# Design review: a minibinder for a thiamine-binding protein domain

The target was a thiamine-binding protein domain-containing protein from Peptoniphilus.

Target sequence: MKISVAIQILPTTKEGTTESVVQVVDRVIEYIQSEKVDYVVTPFETVIELDDFDKAFEILKNCVKLAGEISEQVACYSKTFYSEKGILTIEEKTGKYQG

Starting binder: SENERLLREMERELREAAREAKSVYYFGIALGQIAQKYGQKLDFSNAKDIERFTEIIEEAVDEFLARVPGKYAAMLRQKGKELAQQIIAPKLSQ

Predicted complex (target, then binder):
Amino acid sequence: MKISVAIQILPTTKEGTTESVVQVVDRVIEYIQSEKVDYVVTPFETVIELDDFDKAFEILKNCVKLAGEISEQVACYSKTFYSEKGILTIEEKTGKYQG
Amino acid sequence: SENERLLREMERELREAAREAKSVYYFGIALGQIAQKYGQKLDFSNAKDIERFTEIIEEAVDEFLARVPGKYAAMLRQKGKELAQQIIAPKLSQ
Repeated sequence: MKISVAIQILPTTKEGTTESVVQVVDRVIEYIQSEKVDYVVTPFETVIELDDFDKAFEILKNCVKLAGEISEQVACYSKTFYSEKGILTIEEKTGKYQG
Repeated sequence: SENERLLREMERELREAAREAKSVYYFGIALGQIAQKYGQKLDFSNAKDIERFTEIIEEAVDEFLARVPGKYAAMLRQKGKELAQQIIAPKLSQ
């Protein structure tokens, strides 16, 4: 794959509880699942992997907007890795840390 | 001061999350949510407060890992450090 985006959504919810934040994050993960891209959920972020640079950022945009529609405000921290020749896959990266 | 009060509250909430979280996923979300909540309120003009904010996050990660050691330890420590930097940096550039 040519691009990987790590997406960390930190919503501020009306309830202000961790449980309400988990619900927002779960909704964002469900959206990512609907896009049918390679992804992995980690303790702090969801990493997506694909070839289409513009689609990767469309997915990131939609994650932030979705979270913002169901939260008071959203902080998003992301990391992008890109190589025209290709990057390590999610499987190659996570296989190193899976026991 | 207001920062001192906020940092004590943050420490209290994070230590509770570290003791009570049932999974690494839940703890990761709780850590990010609590750190972001207090990071928005804190004034980071003082290096001592930056250091304390970061220390509170790292201590909570270590407290959680004392209960749930294993394959995620290196990831959690790294992400804790990154989380503190990610919250602080934008406020310094404003």

All structures and effects on binding described here were computed by a structure prediction model, and none was measured in a laboratory.

## 1. Binder positions 32 and 86

Changing G to L at position 32 and Q to F at position 86 was computed to be unfavorable, and the starting design remained the incumbent. Binder G32 had grazed target L10, while binder Q86 had rested against target Y77. The variant could not be placed reliably. Leucine may have lacked room where glycine had fitted, but neither change was tested alone.

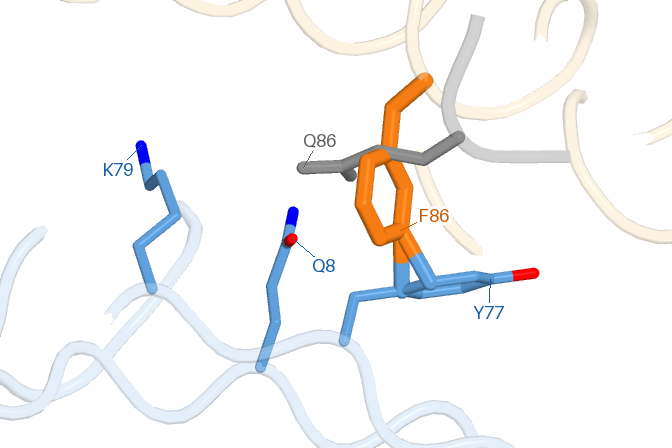
Q to F at binder position 86, with the old side chain in gray, the new one in orange, and target Q8, Y77 and K79 in blue. Throughout, dashed lines are the polar contacts of just the one model drawn; the discussion ignores those that don't recur across predictions.

## 2. Binder positions 82 and 83

With E to S at position 82 and L to R at position 83, predicted binding was greatly reduced, and both changes were dropped. Binder E82 had formed a salt bridge with target K79, and binder L83 had lightly touched target Q8 and L10. No dependable bound structure emerged. Removing an acid and adding a positive charge near a target lysine may have made this patch repulsive.

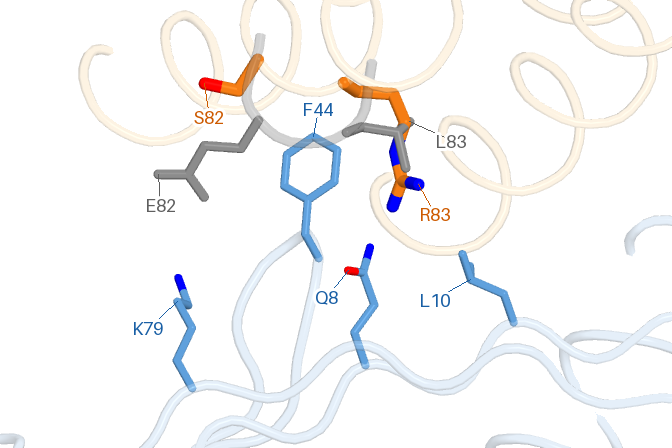
L to R at binder position 83 and E to S at position 82, with target Q8, L10, F44 and K79.

## 3. Binder positions 25, 71 and 82

Y to L at position 25, K to Y at position 71 and E to R at position 82 were together predicted to be severely damaging, so the incumbent stood. Binder Y25 had hydrogen-bonded to target D26 and lain against target I29 and V41, whereas binder K71 had no lasting contact. The new binding arrangement was uncertain. Leucine cannot supply tyrosine's hydrogen bond, and binder R82 might have repelled target K79, so either could have contributed.

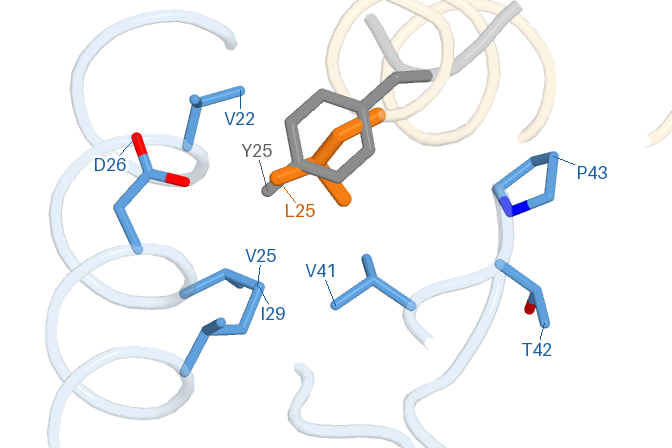
Y to L at binder position 25, with target residues including D26, I29 and V41.

## 4. Binder positions 33 and 37

After Q to A at position 33 and K to R at position 37, predicted binding was improved, and this variant became the incumbent. Binder A33 kept glutamine's contact with target V21 but gave up its hydrogen bond to the backbone of target G16. Binder R37 brushed that glycine, where lysine had made no steady contact, and binder Q86 gained a hydrogen bond to target Q8. A small nonpolar side chain may have suited target V21, although the credit could not be divided.

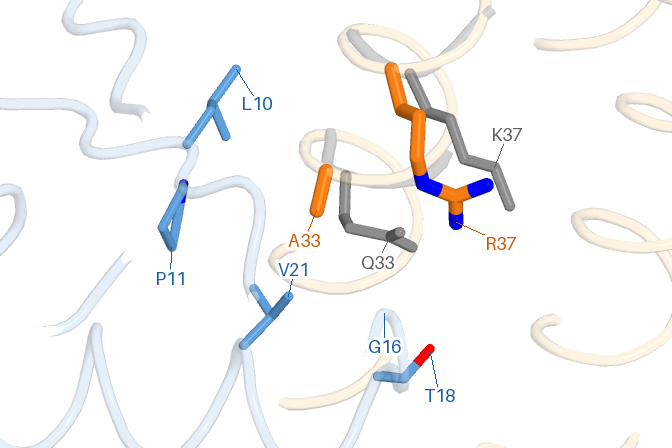
Q to A at binder position 33 and K to R at position 37, with target residues including G16, T18 and V21.

## 5. Binder positions 25, 32 and 34

This variant combined Y to M at position 25, G to I at position 32 and I to N at position 34. It was computed to be unfavorable and was set aside. Binder M25 touched target V41 and P43, losing tyrosine's contacts with target D26 and I29. Binder I32 reached target L10 and F44, while position 34 still only skimmed target T18. Farther along the helix, binder Q36 and Q40 lost their hydrogen bonds to target Y77 and Q73, suggesting that added bulk at 32 may have displaced it.

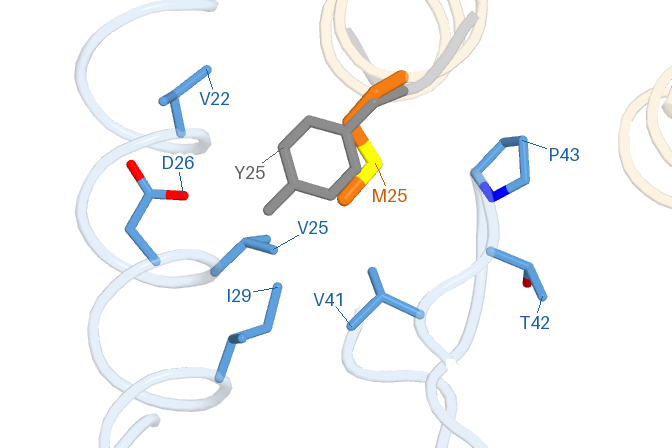
Y to M at binder position 25, with target residues including D26, I29, V41 and P43.

## 6. Binder positions 26, 36 and 79

Y to E at position 26, Q to E at position 36 and K to Q at position 79 were predicted to be advantageous as a set, and all were carried forward. Binder E26 kept contact with target T18 but not V22. Binder E36, like the glutamine before it, sat against target L10, A75 and Y77 and hydrogen-bonded to that tyrosine, as binder K91 now also did.

Binder Q79 stayed on target F44, shedding both a salt bridge to target E45 and a like-charge encounter with target K79. Relief of that repulsion may have helped, even though binder E82 also lost its salt bridge to target K79.

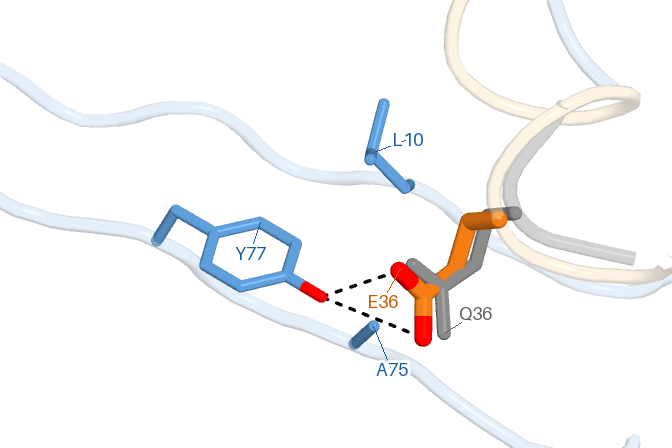
Q to E at binder position 36, with target L10, A75 and Y77.

## 7. Binder positions 25, 32 and 40

Y to I at position 25, G to L at position 32 and Q to L at position 40 sharply reduced predicted binding and were not kept. The model found no reliable way to seat this variant. The new aliphatic side chains could not reproduce the hydrogen bonds from binder Y25 to target D26 or binder Q40 to target Q73, and binder L32 may have crowded target L10.

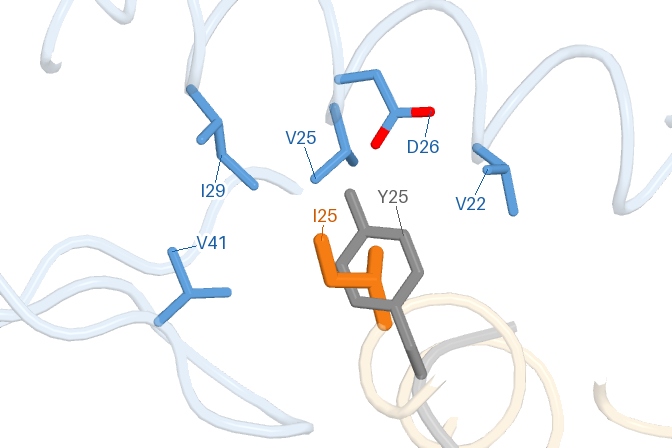
Y to I at binder position 25, with target V22, V25, D26, I29 and V41.

## 8. Binder positions 26, 31 and 75

The combination of E to D at position 26, L to E at position 31 and M to R at position 75 was predicted to be damaging, leaving the incumbent in place. Binder residue 26 shifted from target T18 to V22, and binder residue 75 from target P43 to F44. Binder L31 had leaned on target F44, but E31 found no steady partner, and binder K91 lost its hydrogen bond. A carboxylate was plausibly a poor substitute for leucine beside an aromatic ring.

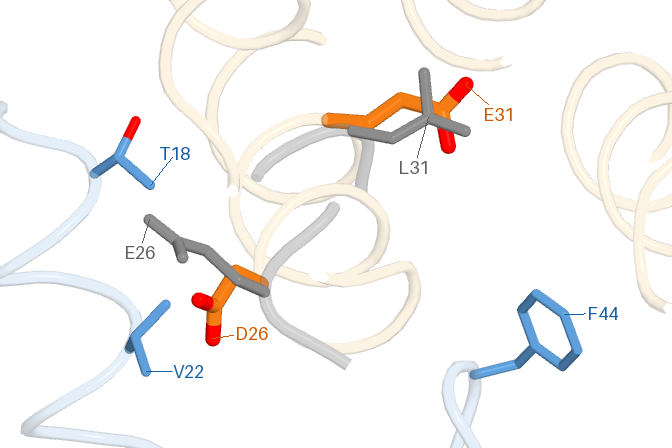
E to D at binder position 26 and L to E at position 31, with target T18, V22 and F44.

## 9. Binder positions 17, 29 and 76

A to L at position 17, I to V at position 29 and L to M at position 76 were computed to be strongly favorable, giving a new incumbent. Binder L17 just reached target T18, and binder V29 retained isoleucine's contacts with target V21, V22 and V25. Binder residue 76 moved from target F44 to P43.

Elsewhere, binder Y25 gained contact with target V25, while target T42 gained packing from binder M75 and a hydrogen bond from binder Q79. The smaller valine and flexible methionine may have let both helices settle more snugly, though no change was isolated.

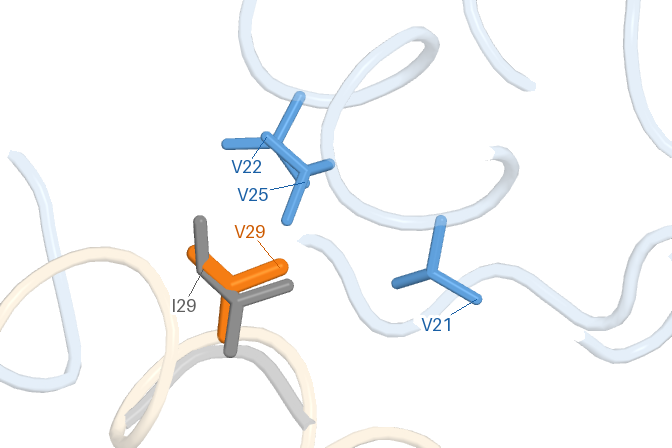
I to V at binder position 29, with target V21, V22 and V25.

## 10. Binder positions 24, 31 and 86

With V to P at position 24, L to H at position 31 and Q to A at position 86, predicted binding was essentially unchanged, and the incumbent was retained. Each new residue kept its predecessor's partner: target P43, F44 and Y77, respectively. Binder V29 gained a backbone hydrogen bond with target P43, while binder Q79 and K91 lost hydrogen bonds, so gains and losses may have balanced.

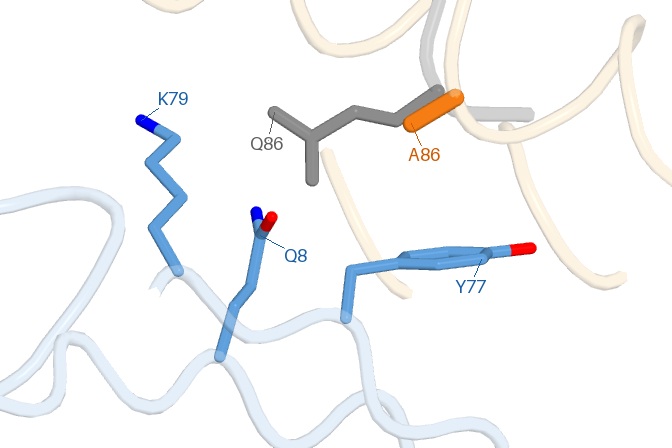
Q to A at binder position 86, with target Q8, Y77 and K79.

## 11. Binder positions 24, 29 and 80

V to M at position 24, V to Q at position 29 and G to A at position 80 reduced predicted binding and were discarded. Contacts at binder positions 24 and 80 stayed much the same. Binder Q29 hydrogen-bonded to the backbone of target P43 but left target V21 and V22, and binder Q79 lost its hydrogen bonds to target T42 and the F44 backbone. The new polar contacts apparently did not repay those losses.

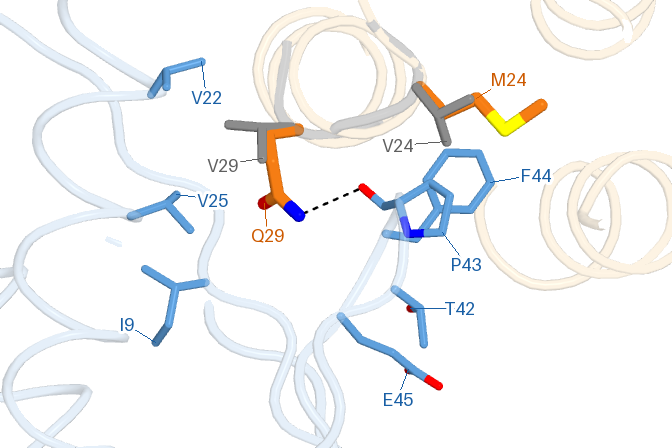
V to Q at binder position 29 and V to M at position 24, with target residues including V22, V25 and P43.

## 12. Binder positions 72, 76 and 87

Changing Y to F at position 72, M to L at position 76 and I to A at position 87 was computed to be highly unfavorable, and the incumbent held. Binder F72 lost tyrosine's contact with target P43, and binder L76 moved from that proline back to target F44. Binder A87 no longer reached target Y77, and binder M75 and Q79 let go of target T42. Looser packing along this helix probably outweighed a regained hydrogen bond between binder Q86 and target Q8.

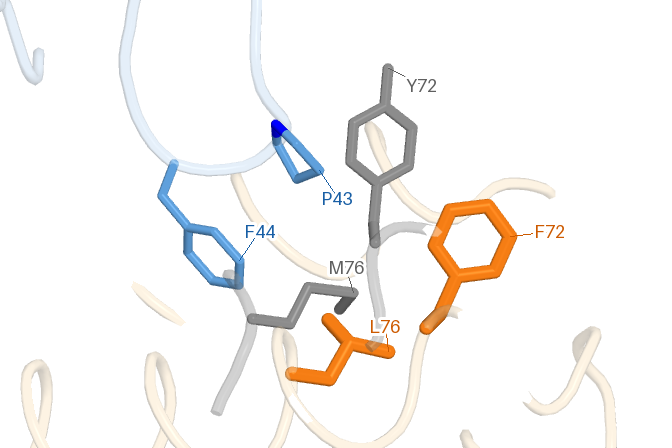
M to L at binder position 76 and Y to F at position 72, with target P43 and F44.

## 13. Binder positions 68, 75 and 86

V to K at position 68, M to L at position 75 and Q to A at position 86 were predicted to be tolerated, roughly matching the incumbent without replacing it. Binder position 68, in a loop, had no steady contact before or after. Binder L75 kept target P43 but lost T42, and binder A86 still met target Y77. The longer reach of methionine and glutamine thus seemed dispensable.

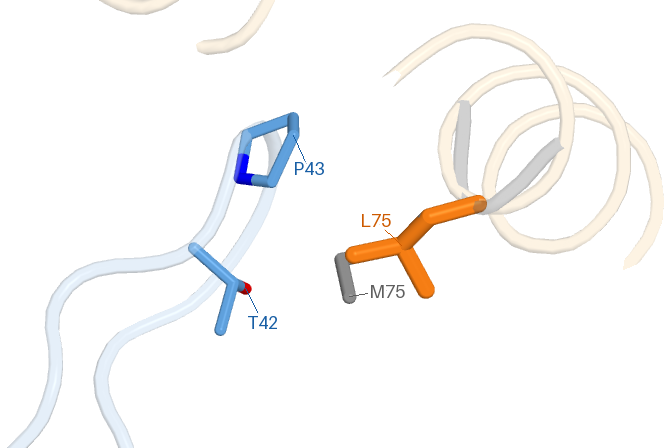
M to L at binder position 75, with target T42 and P43.

## 14. Binder positions 30 and 33

A to L at position 30 and A to M at position 33 were predicted to be damaging, so both alanines stayed. Binder L30 added target V21 and V22 to the existing contact with T18, and binder M33 remained on target V21. However, binder E26 lost target T18 and binder V29 lost target V21. The larger side chains may have gained their places by displacing their neighbors.

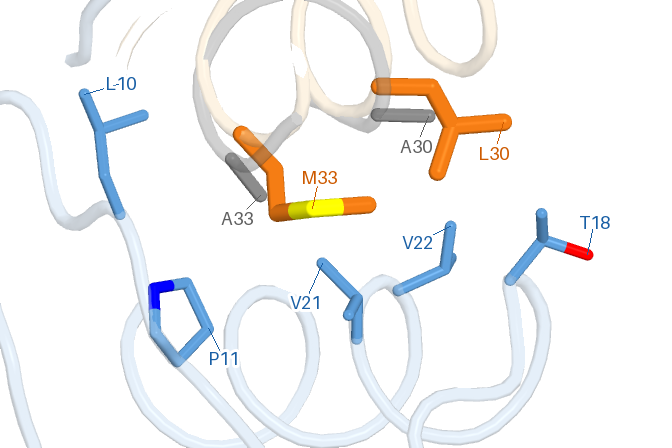
A to L at binder position 30 and A to M at position 33, with target residues including T18, V21 and V22.

## 15. Binder positions 33, 58 and 86

A to T at position 33, E to M at position 58 and Q to A at position 86 left predicted binding about unchanged and were not adopted. Binder T33 and A86 preserved the contacts with target V21 and Y77, and binder position 58 still had no stable target partner. Binder K91 lost its hydrogen bond to target Y77, apparently at little cost.

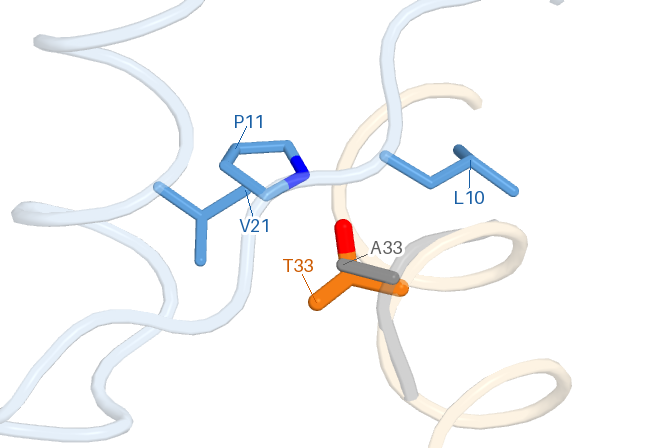
A to T at binder position 33, with target L10, P11 and V21.

## 16. Binder positions 25, 36 and 86

With Y to R at position 25, E to Q at position 36 and Q to P at position 86, predicted binding was greatly reduced, and the incumbent remained. Binder R25 formed a salt bridge with target D26 and kept V41, but lost tyrosine's packing against target V25 and I29. Binder Q36 still hydrogen-bonded to target Y77 but no longer packed against it, while binder P86 kept that residue as a partner and added a backbone hydrogen bond. Charge pairing may not have made up for the missing ring, and proline may also have strained its helix.

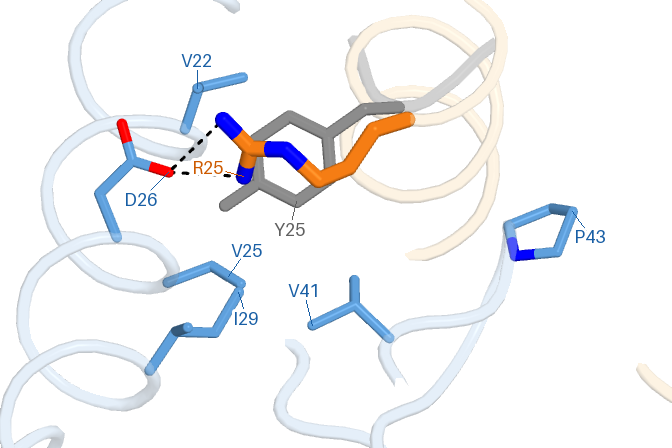
Y to R at binder position 25, with target residues including V25, D26, I29 and V41.

## The resulting design and what the predictions favored

Variant 9, which also carried the changes of variants 4 and 6, was the best overall. Its interface was confidently modelled, and its predicted binding was greatly improved over the start.

Final binder: SENERLLREMERELRELAREAKSVYEFGVALGAIAERYGQKLDFSNAKDIERFTEIIEEAVDEFLARVPGKYAAMMRQQGKELAQQIIAPKLSQ

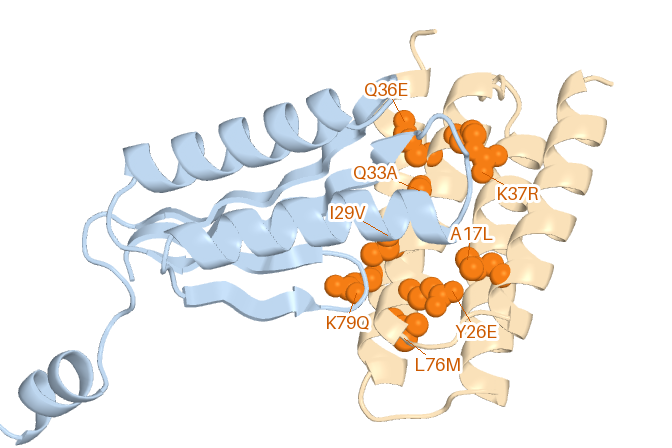
The whole final complex, with the target in pale blue, the binder in pale orange and side chains that differ from the start as orange spheres.

Binder helices 2 and 4 carried the interface. Because changes always came in groups, the preferences at single positions remained inferences.

On helix 2, the predictions favored binder Y25, which combined packing against target V25, I29 and V41 with hydrogen bonding to target D26. They also favored a compact hydrophobic residue at binder position 29, glycine at 32 and small side chains at 30 and 33. Leucine or histidine at binder position 31 suited target F44, while binder E36 and Q40 supplied hydrogen bonds to target Y77 and Q73.

On helix 4, the favored arrangement gathered binder Y72, M76 and either methionine or leucine at 75 around target P43, with neutral binder Q79 beside target T42 and F44. Binder E82 again paired with target K79 in the final model, and binder I87 lay against target Y77. Alanine sufficed at binder position 86.

On the binder, the predictions argued against replacing Y25 or E82, adding bulk at 32 or at 30 and 33 together, putting glutamine at 29 or charge at 31 or 83, using phenylalanine or proline at 86, and giving up the packing made by positions 72, 76 and 87.